Mutating a nanobody against a RelE/ParE family toxin

The starting design is a 112-residue nanobody modelled with all three CDR loops against its target, a type II toxin-antitoxin RelE/ParE family toxin from Methanomicrobiales. All structures and binding outcomes here come from computation, and none has been measured.

Target sequence: MTFRLMVDKRALGFLNSLEAKDQRIIKEKLKILQENPYPGSDGDKEKLHTNKKRESYRLHVARSFTVIYNINPDDNLVFITHIMSIEKAHRRYGRI

Starting nanobody: EVQLVESGGGLVQAGGSLRLSCVASGIDISDDPMAWYRQPPGNERDWVATILGDSIQYADSVKGRFTVSRDNAKNTLYLQMNSLEPEDTATYYCWDNQNDIWGQGTLVTVSS

Predicted complex (target, then binder):
Amino acid sequence: MTFRLMVDKRALGFLNSLEAKDQRIIKEKLKILQENPYPGSDGDKEKLHTNKKRESYRLHVARSFTVIYNINPDDNLVFITHIMSIEKAHRRYGRI
Amino acid sequence: EVQLVESGGGLVQAGGSLRLSCVASGIDISDDPMAWYRQPPGNERDWVATILGDSIQYADSVKGRFTVSRDNAKNTLYLQMNSLEPEDTATYYCWDNQNDIWGQGTLVTVSS
């Protein structure tokens, strides 16, 4: 099953500010979300508990970046809400 | 208790404009992916537009004519519809991804 990605403008801006190597690594990892955005045995995707009906999720990329996303299973959409360095993610969410 | 309520529909002549509102109560929609859909009479529900943060995507059929905006202070999503065509006649629904809820819809009728 294939999911489409929609990326928030600020998340895209962060991605575009990175060196080409890091951009490629993140883009390749985002393709995994297009194939299967749900957590599994790989351990790179995790649910984030919310107070809402649907969970948010995070994707770990190369031990350097975190991607925060939401899923619409009805339309096969993944919403990329944030892309940030692991250091910023630790400051914002604590150890993750 | 938790609901989305659309308003602003009505009868308008082709070429006219309408602004739809979607007011949320019992939930905070400020950071949620949200969308507008429409259901023409006798047809399936069609996607119109999606908002995610500062990003908005539109269906090709409405691109350039419709504009989505959000007022987080009012917990409200808007759809500005310009240059309306008879093919835009439908019941319009807003939807919030994170709570998976729909409004009851507001009818827009565009006369030729």

Numbering is sequential along each chain, not by an antibody scheme. CDR1 Asp32 forms a salt bridge with target Lys52, while the nanobody's Pro33 and Leu52 rest against target Phe79. CDR2 runs along target residues 6 to 9. CDR3 hydrogen-bonds to the target's Lys53–Arg54 loop and pairs its Asp100 with both basic side chains. Each variant is compared with its parent, the best design so far.

1. What does Gly53Lys + Ser55Pro do in CDR2? Prediction: It is expected to enhance affinity, and becomes the parent. Where glycine only grazed target Asp8, the lysine hydrogen-bonds to it through the backbone and lies against target Arg10, despite the like charge. Pro55 gives up serine's hydrogen bonds to the backbone of target Val7 and Lys9. The new contacts, or a loop stiffened by proline, may outweigh that loss.

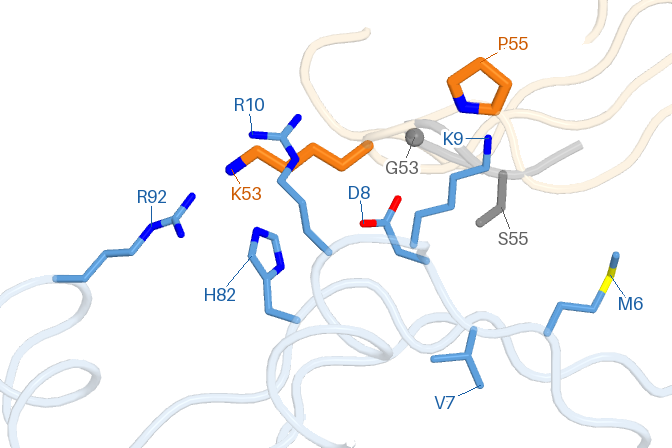
Gly53Lys + Ser55Pro near target Asp8, Lys9 and Arg10, with old side chains gray, new ones orange and target residues blue. Each close-up shows one of several predicted models, with close polar atoms joined by dashes; the text counts only contacts that most of the models share.

2. How does Asp28Glu + Pro33Lys fare in CDR1? Prediction: It ranks far lower, and no reliable binding pose emerges. In the parent, Asp28 makes a backbone hydrogen bond to target Lys52, and Pro33 touches target Asn70 and Phe79. Glutamate is a conservative change, whereas a long, charged lysine plausibly fits poorly beside that aromatic ring.

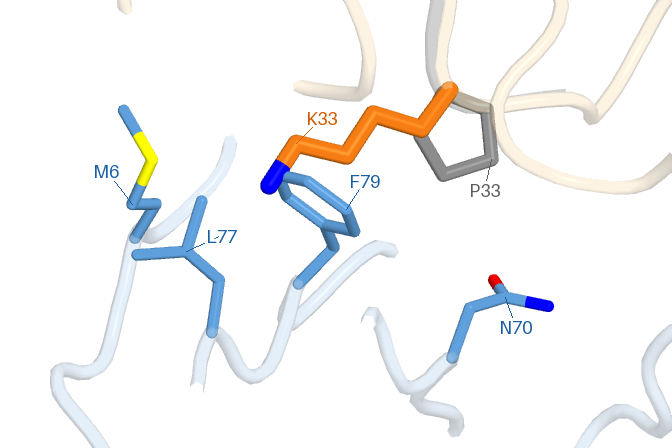
Pro33Lys overlaid on the parent's pose, near target Asn70 and Phe79.

3. What follows from Pro33Tyr + Asn99Glu? Prediction: The pair is very harmful, leaving the complex uncertain. Tyrosine may be too large for proline's place against target Asn70 and Phe79. Glutamate might seem a good partner for target Lys52, which CDR3 Asn99 touches, but any benefit is hidden in this combination.

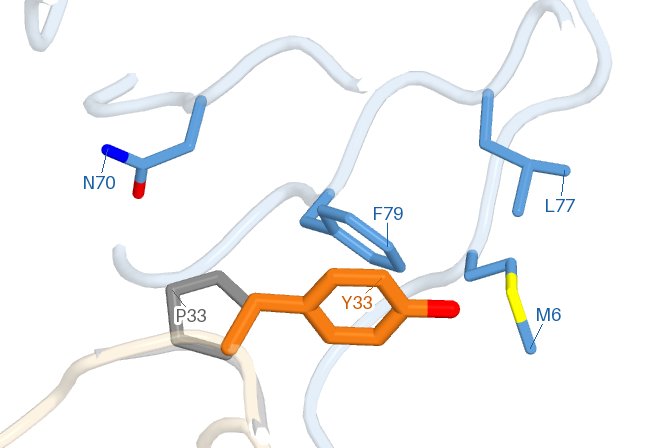
Pro33Tyr placed on the parent's pose, beside target Asn70 and Phe79.

4. What happens with Lys53Ser + Asp54Ser? Prediction: Affinity is expected to fall. Ser53 hydrogen-bonds to target Asp8 but loses lysine's contact with target Arg10. Ser54 only brushes the target, giving up aspartate's salt bridge to Arg10 and backbone bond to Asp8. Letting go of Arg10 at both positions is a likely cost.

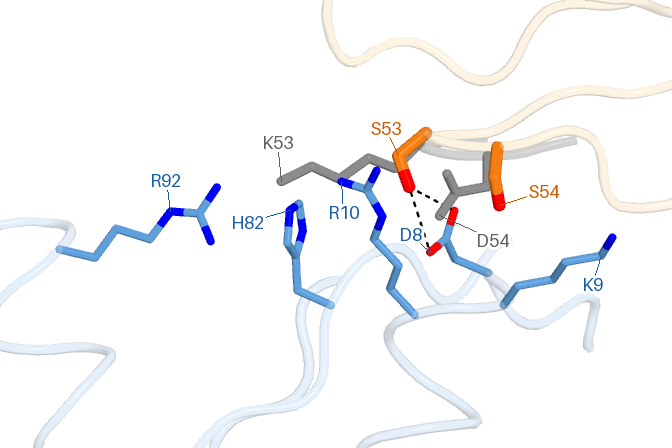
Lys53Ser + Asp54Ser with target Asp8, Lys9 and Arg10.

5. Where does Asp32Gln + Asp54Gly rank? Prediction: Far below the parent, without a dependable pose. The mutations remove the charges behind salt bridges in separate loops, from Asp32 to target Lys52 and from Asp54 to target Arg10. Either loss could matter, and glycine may also loosen CDR2.

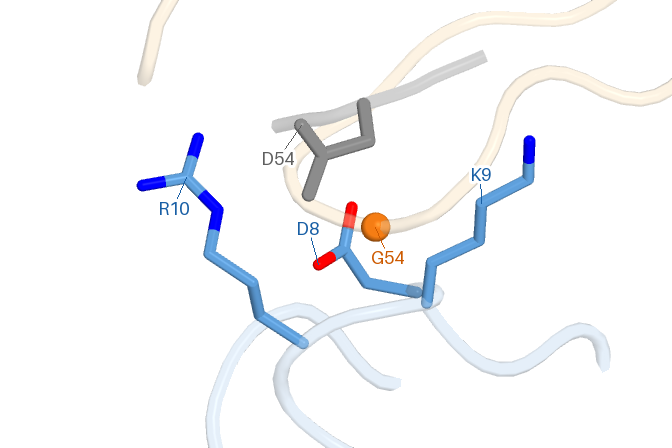
Asp54Gly set on the parent's pose, near target Asp8 and Arg10.

6. What is the effect of Asp28Ser + Leu52Trp? Prediction: It is expected to reduce affinity sharply, and the nanobody cannot be placed with confidence. The nanobody's Leu52 nestles against target Val7, Asp8 and Phe79, where tryptophan may not have room. Serine could in principle keep Asp28's backbone bond to target Lys52, making it the less obvious suspect.

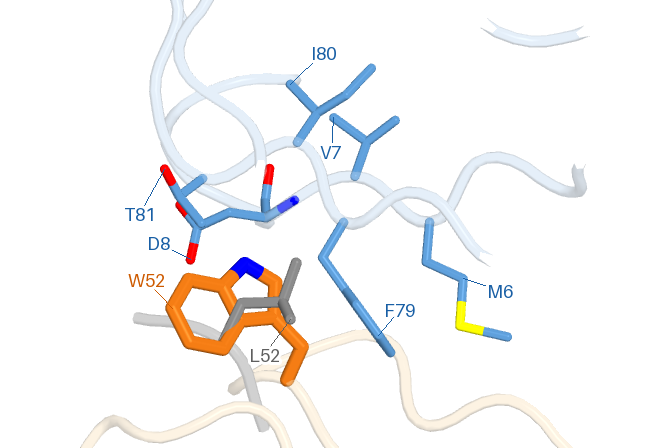
Leu52Trp among target Val7, Asp8 and Phe79.

7. How does Asp28Glu + Lys53Arg compare? Prediction: It ranks higher and is carried forward as the new parent. Arg53 keeps lysine's contacts with target Asp8 and Arg10, reaches target Thr81 and His82, and hydrogen-bonds to the Thr81 backbone. Glu28 simply retains the backbone bond to target Lys52. Arginine's broad guanidinium group is thus the likelier source of the gain, though it is not tested alone. The tolerance of Glu28 here also points to Pro33Lys as the problem in variant 2.

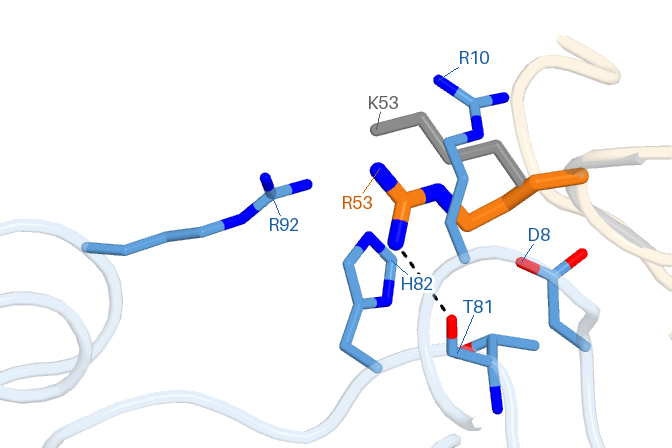
Lys53Arg with target Asp8, Arg10, Thr81 and His82.

8. What comes of Leu52Lys + Asn99Asp? Prediction: The combination is strongly harmful and yields no trustworthy pose. Lysine brings a charge to leucine's largely nonpolar contact with target Val7 and Phe79. Asn99 now hydrogen-bonds to the backbone of target Lys53, and aspartate lacks the amide donor that probably makes this bond.

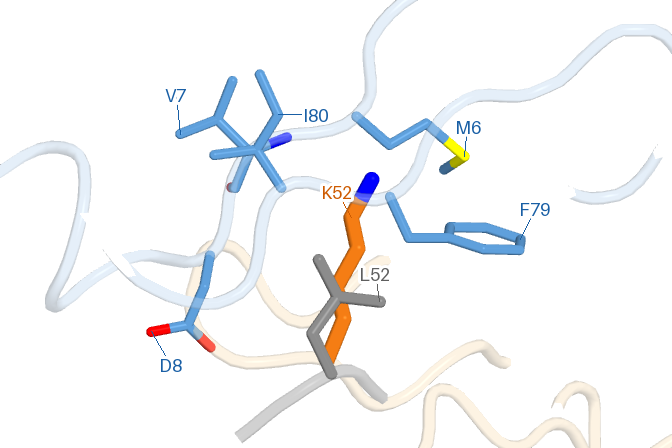
Leu52Lys superimposed on the parent's pose, near target Val7, Asp8 and Phe79.

9. What does Arg53Asp + Asp54Gly do? Prediction: It ranks much lower, with its placement unresolved. Aspartate is probably too short to reach target Thr81 as arginine does, and it puts a negative charge beside target Asp8. Glycine again removes the side chain that pairs with target Arg10.

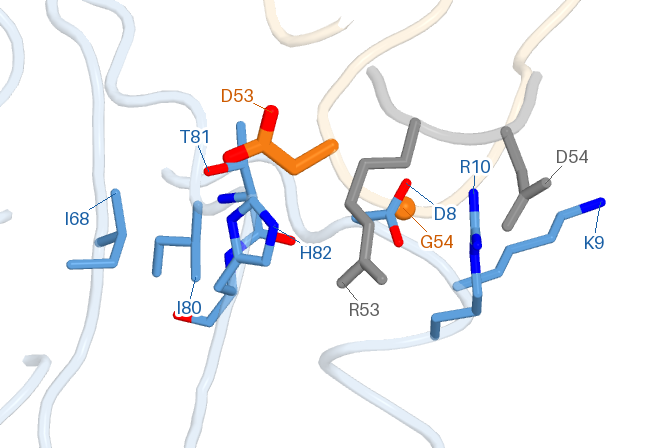
Arg53Asp + Asp54Gly on the parent's pose, with target Asp8, Arg10 and Thr81.

10. What is the result of Glu28Thr + Ile56Thr? Prediction: The pair is harmless but brings no gain, so the parent stays. Thr28 keeps the bond to target Lys52, as suits a contact made through the nanobody's backbone. In CDR2, Thr56 still touches target Met6 but loses isoleucine's contact with Asp8, which appears dispensable.

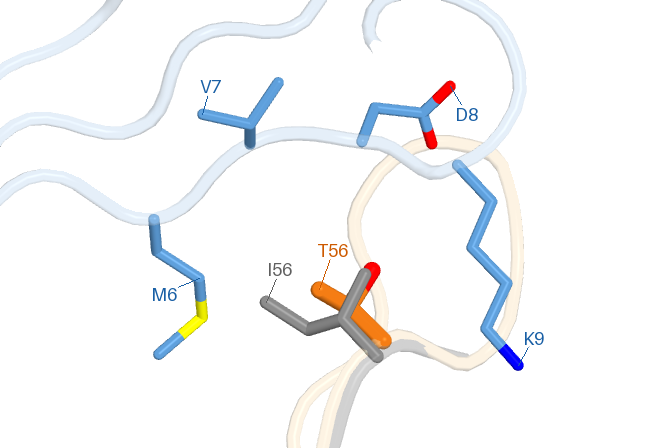
Ile56Thr beside target Met6 and Asp8.

11. How does Arg53Phe + Asn99Arg fare? Prediction: A large drop in affinity is expected, and no convincing complex forms in the model. Phenylalanine offers bulk but cannot donate arginine's hydrogen bond to target Thr81. Arginine at position 99 would bring positive charge to target Lys52 and Lys53, inviting repulsion.

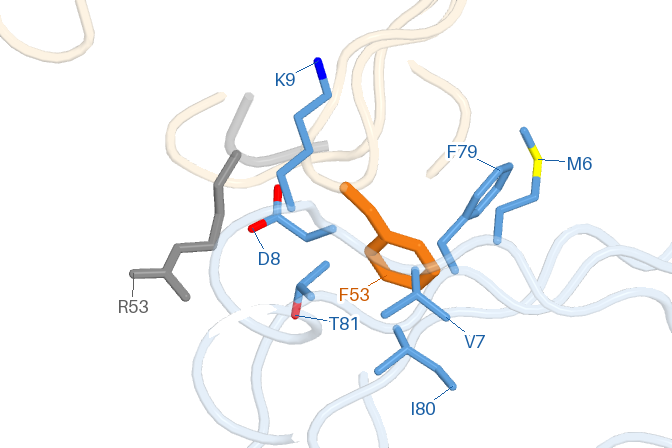
Arg53Phe laid over the parent's pose, near target Asp8 and Thr81.

12. What happens with Asp54Glu + Asp100Trp? Prediction: It ranks far lower. Glu54 preserves the salt bridge to target Arg10 and the backbone bond to Asp8, although the neighbouring Arg53 loses some contact with target Thr81. Trp100 trades aspartate's salt bridges with target Lys53 and Arg54 for contact with Arg54 and a hydrogen bond to target Asp74. The lost charge, the bulky ring or the longer glutamate could each contribute.

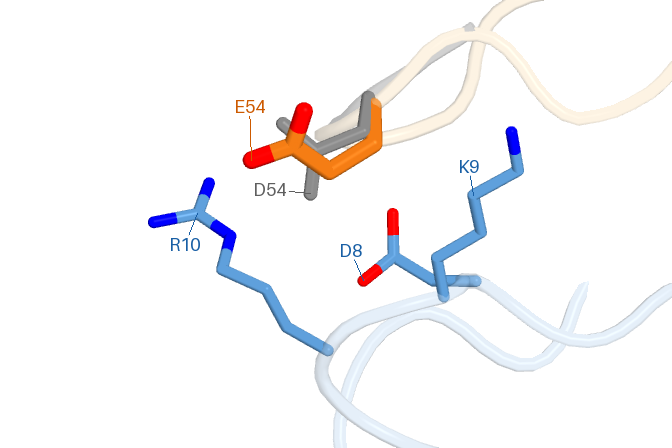
Asp54Glu with target Asp8, Lys9 and Arg10.

13. What follows from Asp32Gln + Leu52Phe? Prediction: This is very harmful, and the binding mode becomes unclear. Glutamine cannot keep Asp32's salt bridge to target Lys52. Phenylalanine is hydrophobic like leucine, but its rigid ring may crowd target Val7 and Phe79. Each position has also changed in earlier low-ranking pairs, so the blame cannot be divided.

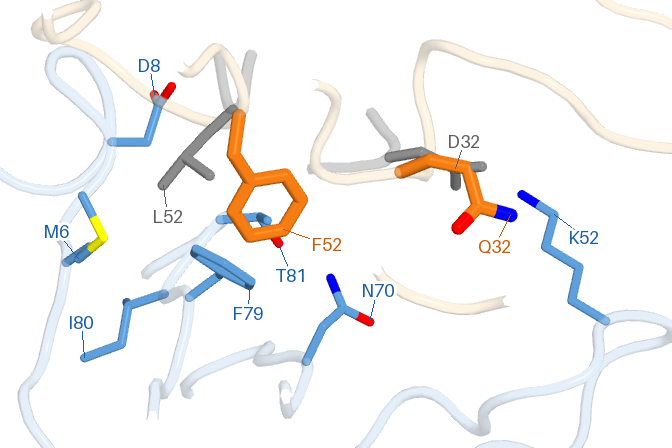
Asp32Gln + Leu52Phe mapped onto the parent's pose, with target Asp8, Lys52 and Phe79.

14. Where does Ile56Leu + Asp100Asn rank? Prediction: About level with the parent, which is retained. Leu56 stays against target Met6. Asn100 touches target Arg54 but loses the salt bridges, perhaps offset by shedding a negative charge near target Asp74. Loss of those bridges alone therefore seems unlikely to explain variant 12.

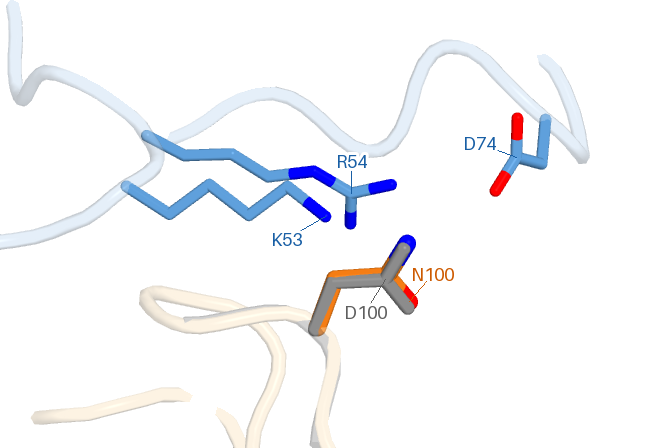
Asp100Asn near target Lys53, Arg54 and Asp74.

15. What is the effect of Pro33Gly + Asn97Ala? Prediction: It is expected to reduce affinity greatly, with no credible pose. CDR3 Asn97 hydrogen-bonds to target Arg54, Asn72 and the Ile71 backbone, and alanine's side chain can make no such bonds. Both original residues also touch target Phe79, so shrinking them probably leaves a gap.

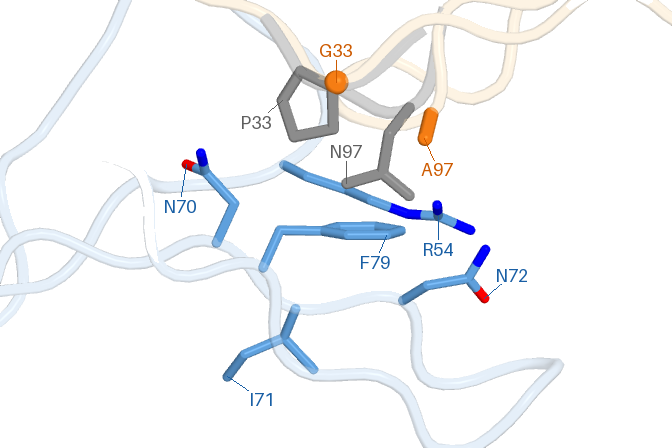
Pro33Gly + Asn97Ala on the parent's pose, with target Arg54, Asn70, Asn72 and Phe79.

16. What comes of Asp32Glu + Arg53Glu? Prediction: It ranks far below the parent and lacks a reliable pose. Glu32 keeps the charge that pairs with target Lys52, though its extra length could alter the geometry. The more drastic change is Glu53, which reverses the charge beside target Asp8 and cannot replace arginine's bond to the target's Thr81 backbone.

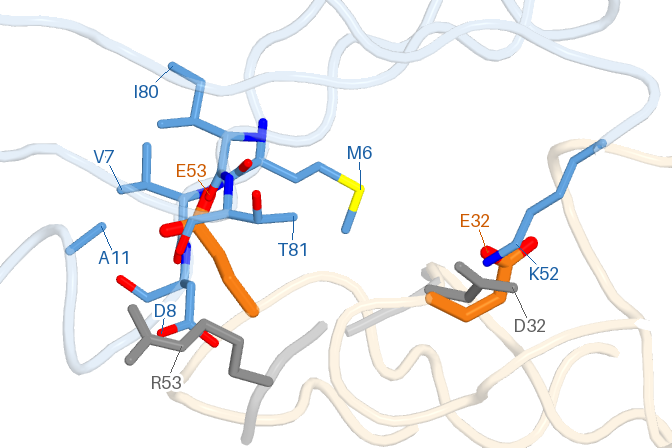
Asp32Glu + Arg53Glu overlaid on the parent's pose, with target Asp8, Lys52 and Thr81.

17. How does Asp31Glu + Ile56Leu compare? Prediction: It is neutral and is not carried forward. In CDR1, Glu31 exchanges aspartate's contact with target His82 for a salt bridge to target Arg92, while Leu56 again meets target Met6. The contacts do not explain why the new bridge brings no net gain.

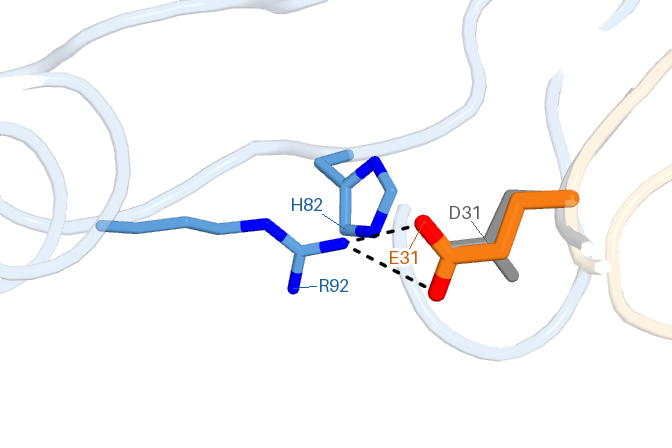
Asp31Glu with target His82 and Arg92.

The best design overall is variant 7, which differs from the start by Asp28Glu + Gly53Arg + Ser55Pro. It ranks far higher than the starting design, and its interface is predicted with confidence.

Final nanobody: EVQLVESGGGLVQAGGSLRLSCVASGIEISDDPMAWYRQPPGNERDWVATILRDPIQYADSVKGRFTVSRDNAKNTLYLQMNSLEPEDTATYYCWDNQNDIWGQGTLVTVSS

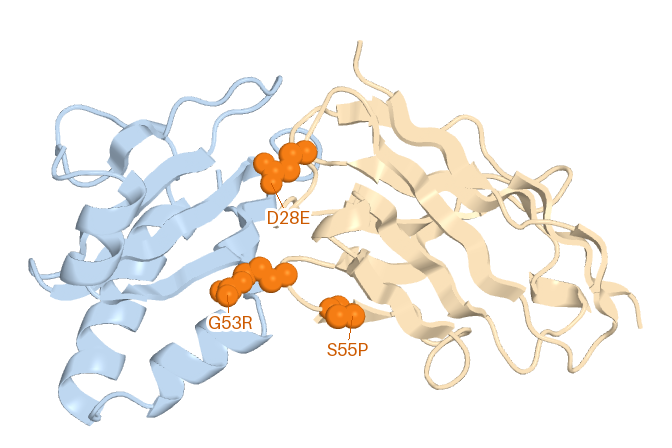
The final complex, with the target pale blue, the nanobody pale orange and side chains that differ from the start as orange spheres.

What does this target want from a binder? Because mutations came in pairs, individual preferences are inferences. The predictions favor compact nonpolar side chains against target Phe79, namely the nanobody's Pro33 and Leu52. They favor a long, basic residue at position 53, preferably arginine, lying by target Asp8 and reaching Thr81, with Pro55 nearby. Aspartates at nanobody positions 32 and 54 complement target Lys52 and Arg10. In CDR3, the amides Asn97, Gln98 and Asn99 hydrogen-bond to the target's Lys53–Arg54 loop and its surroundings, although Gln98 is never varied.

The nanobody has more freedom at position 28, which bonds through its backbone, and accepts modest changes at 31, 56 and 100. The predictions argue against aromatic or charged replacements at 33 and 52, acidic or aromatic residues at 53, removing the acids at 32 and 54, and trimming Pro33 and Asn97 together.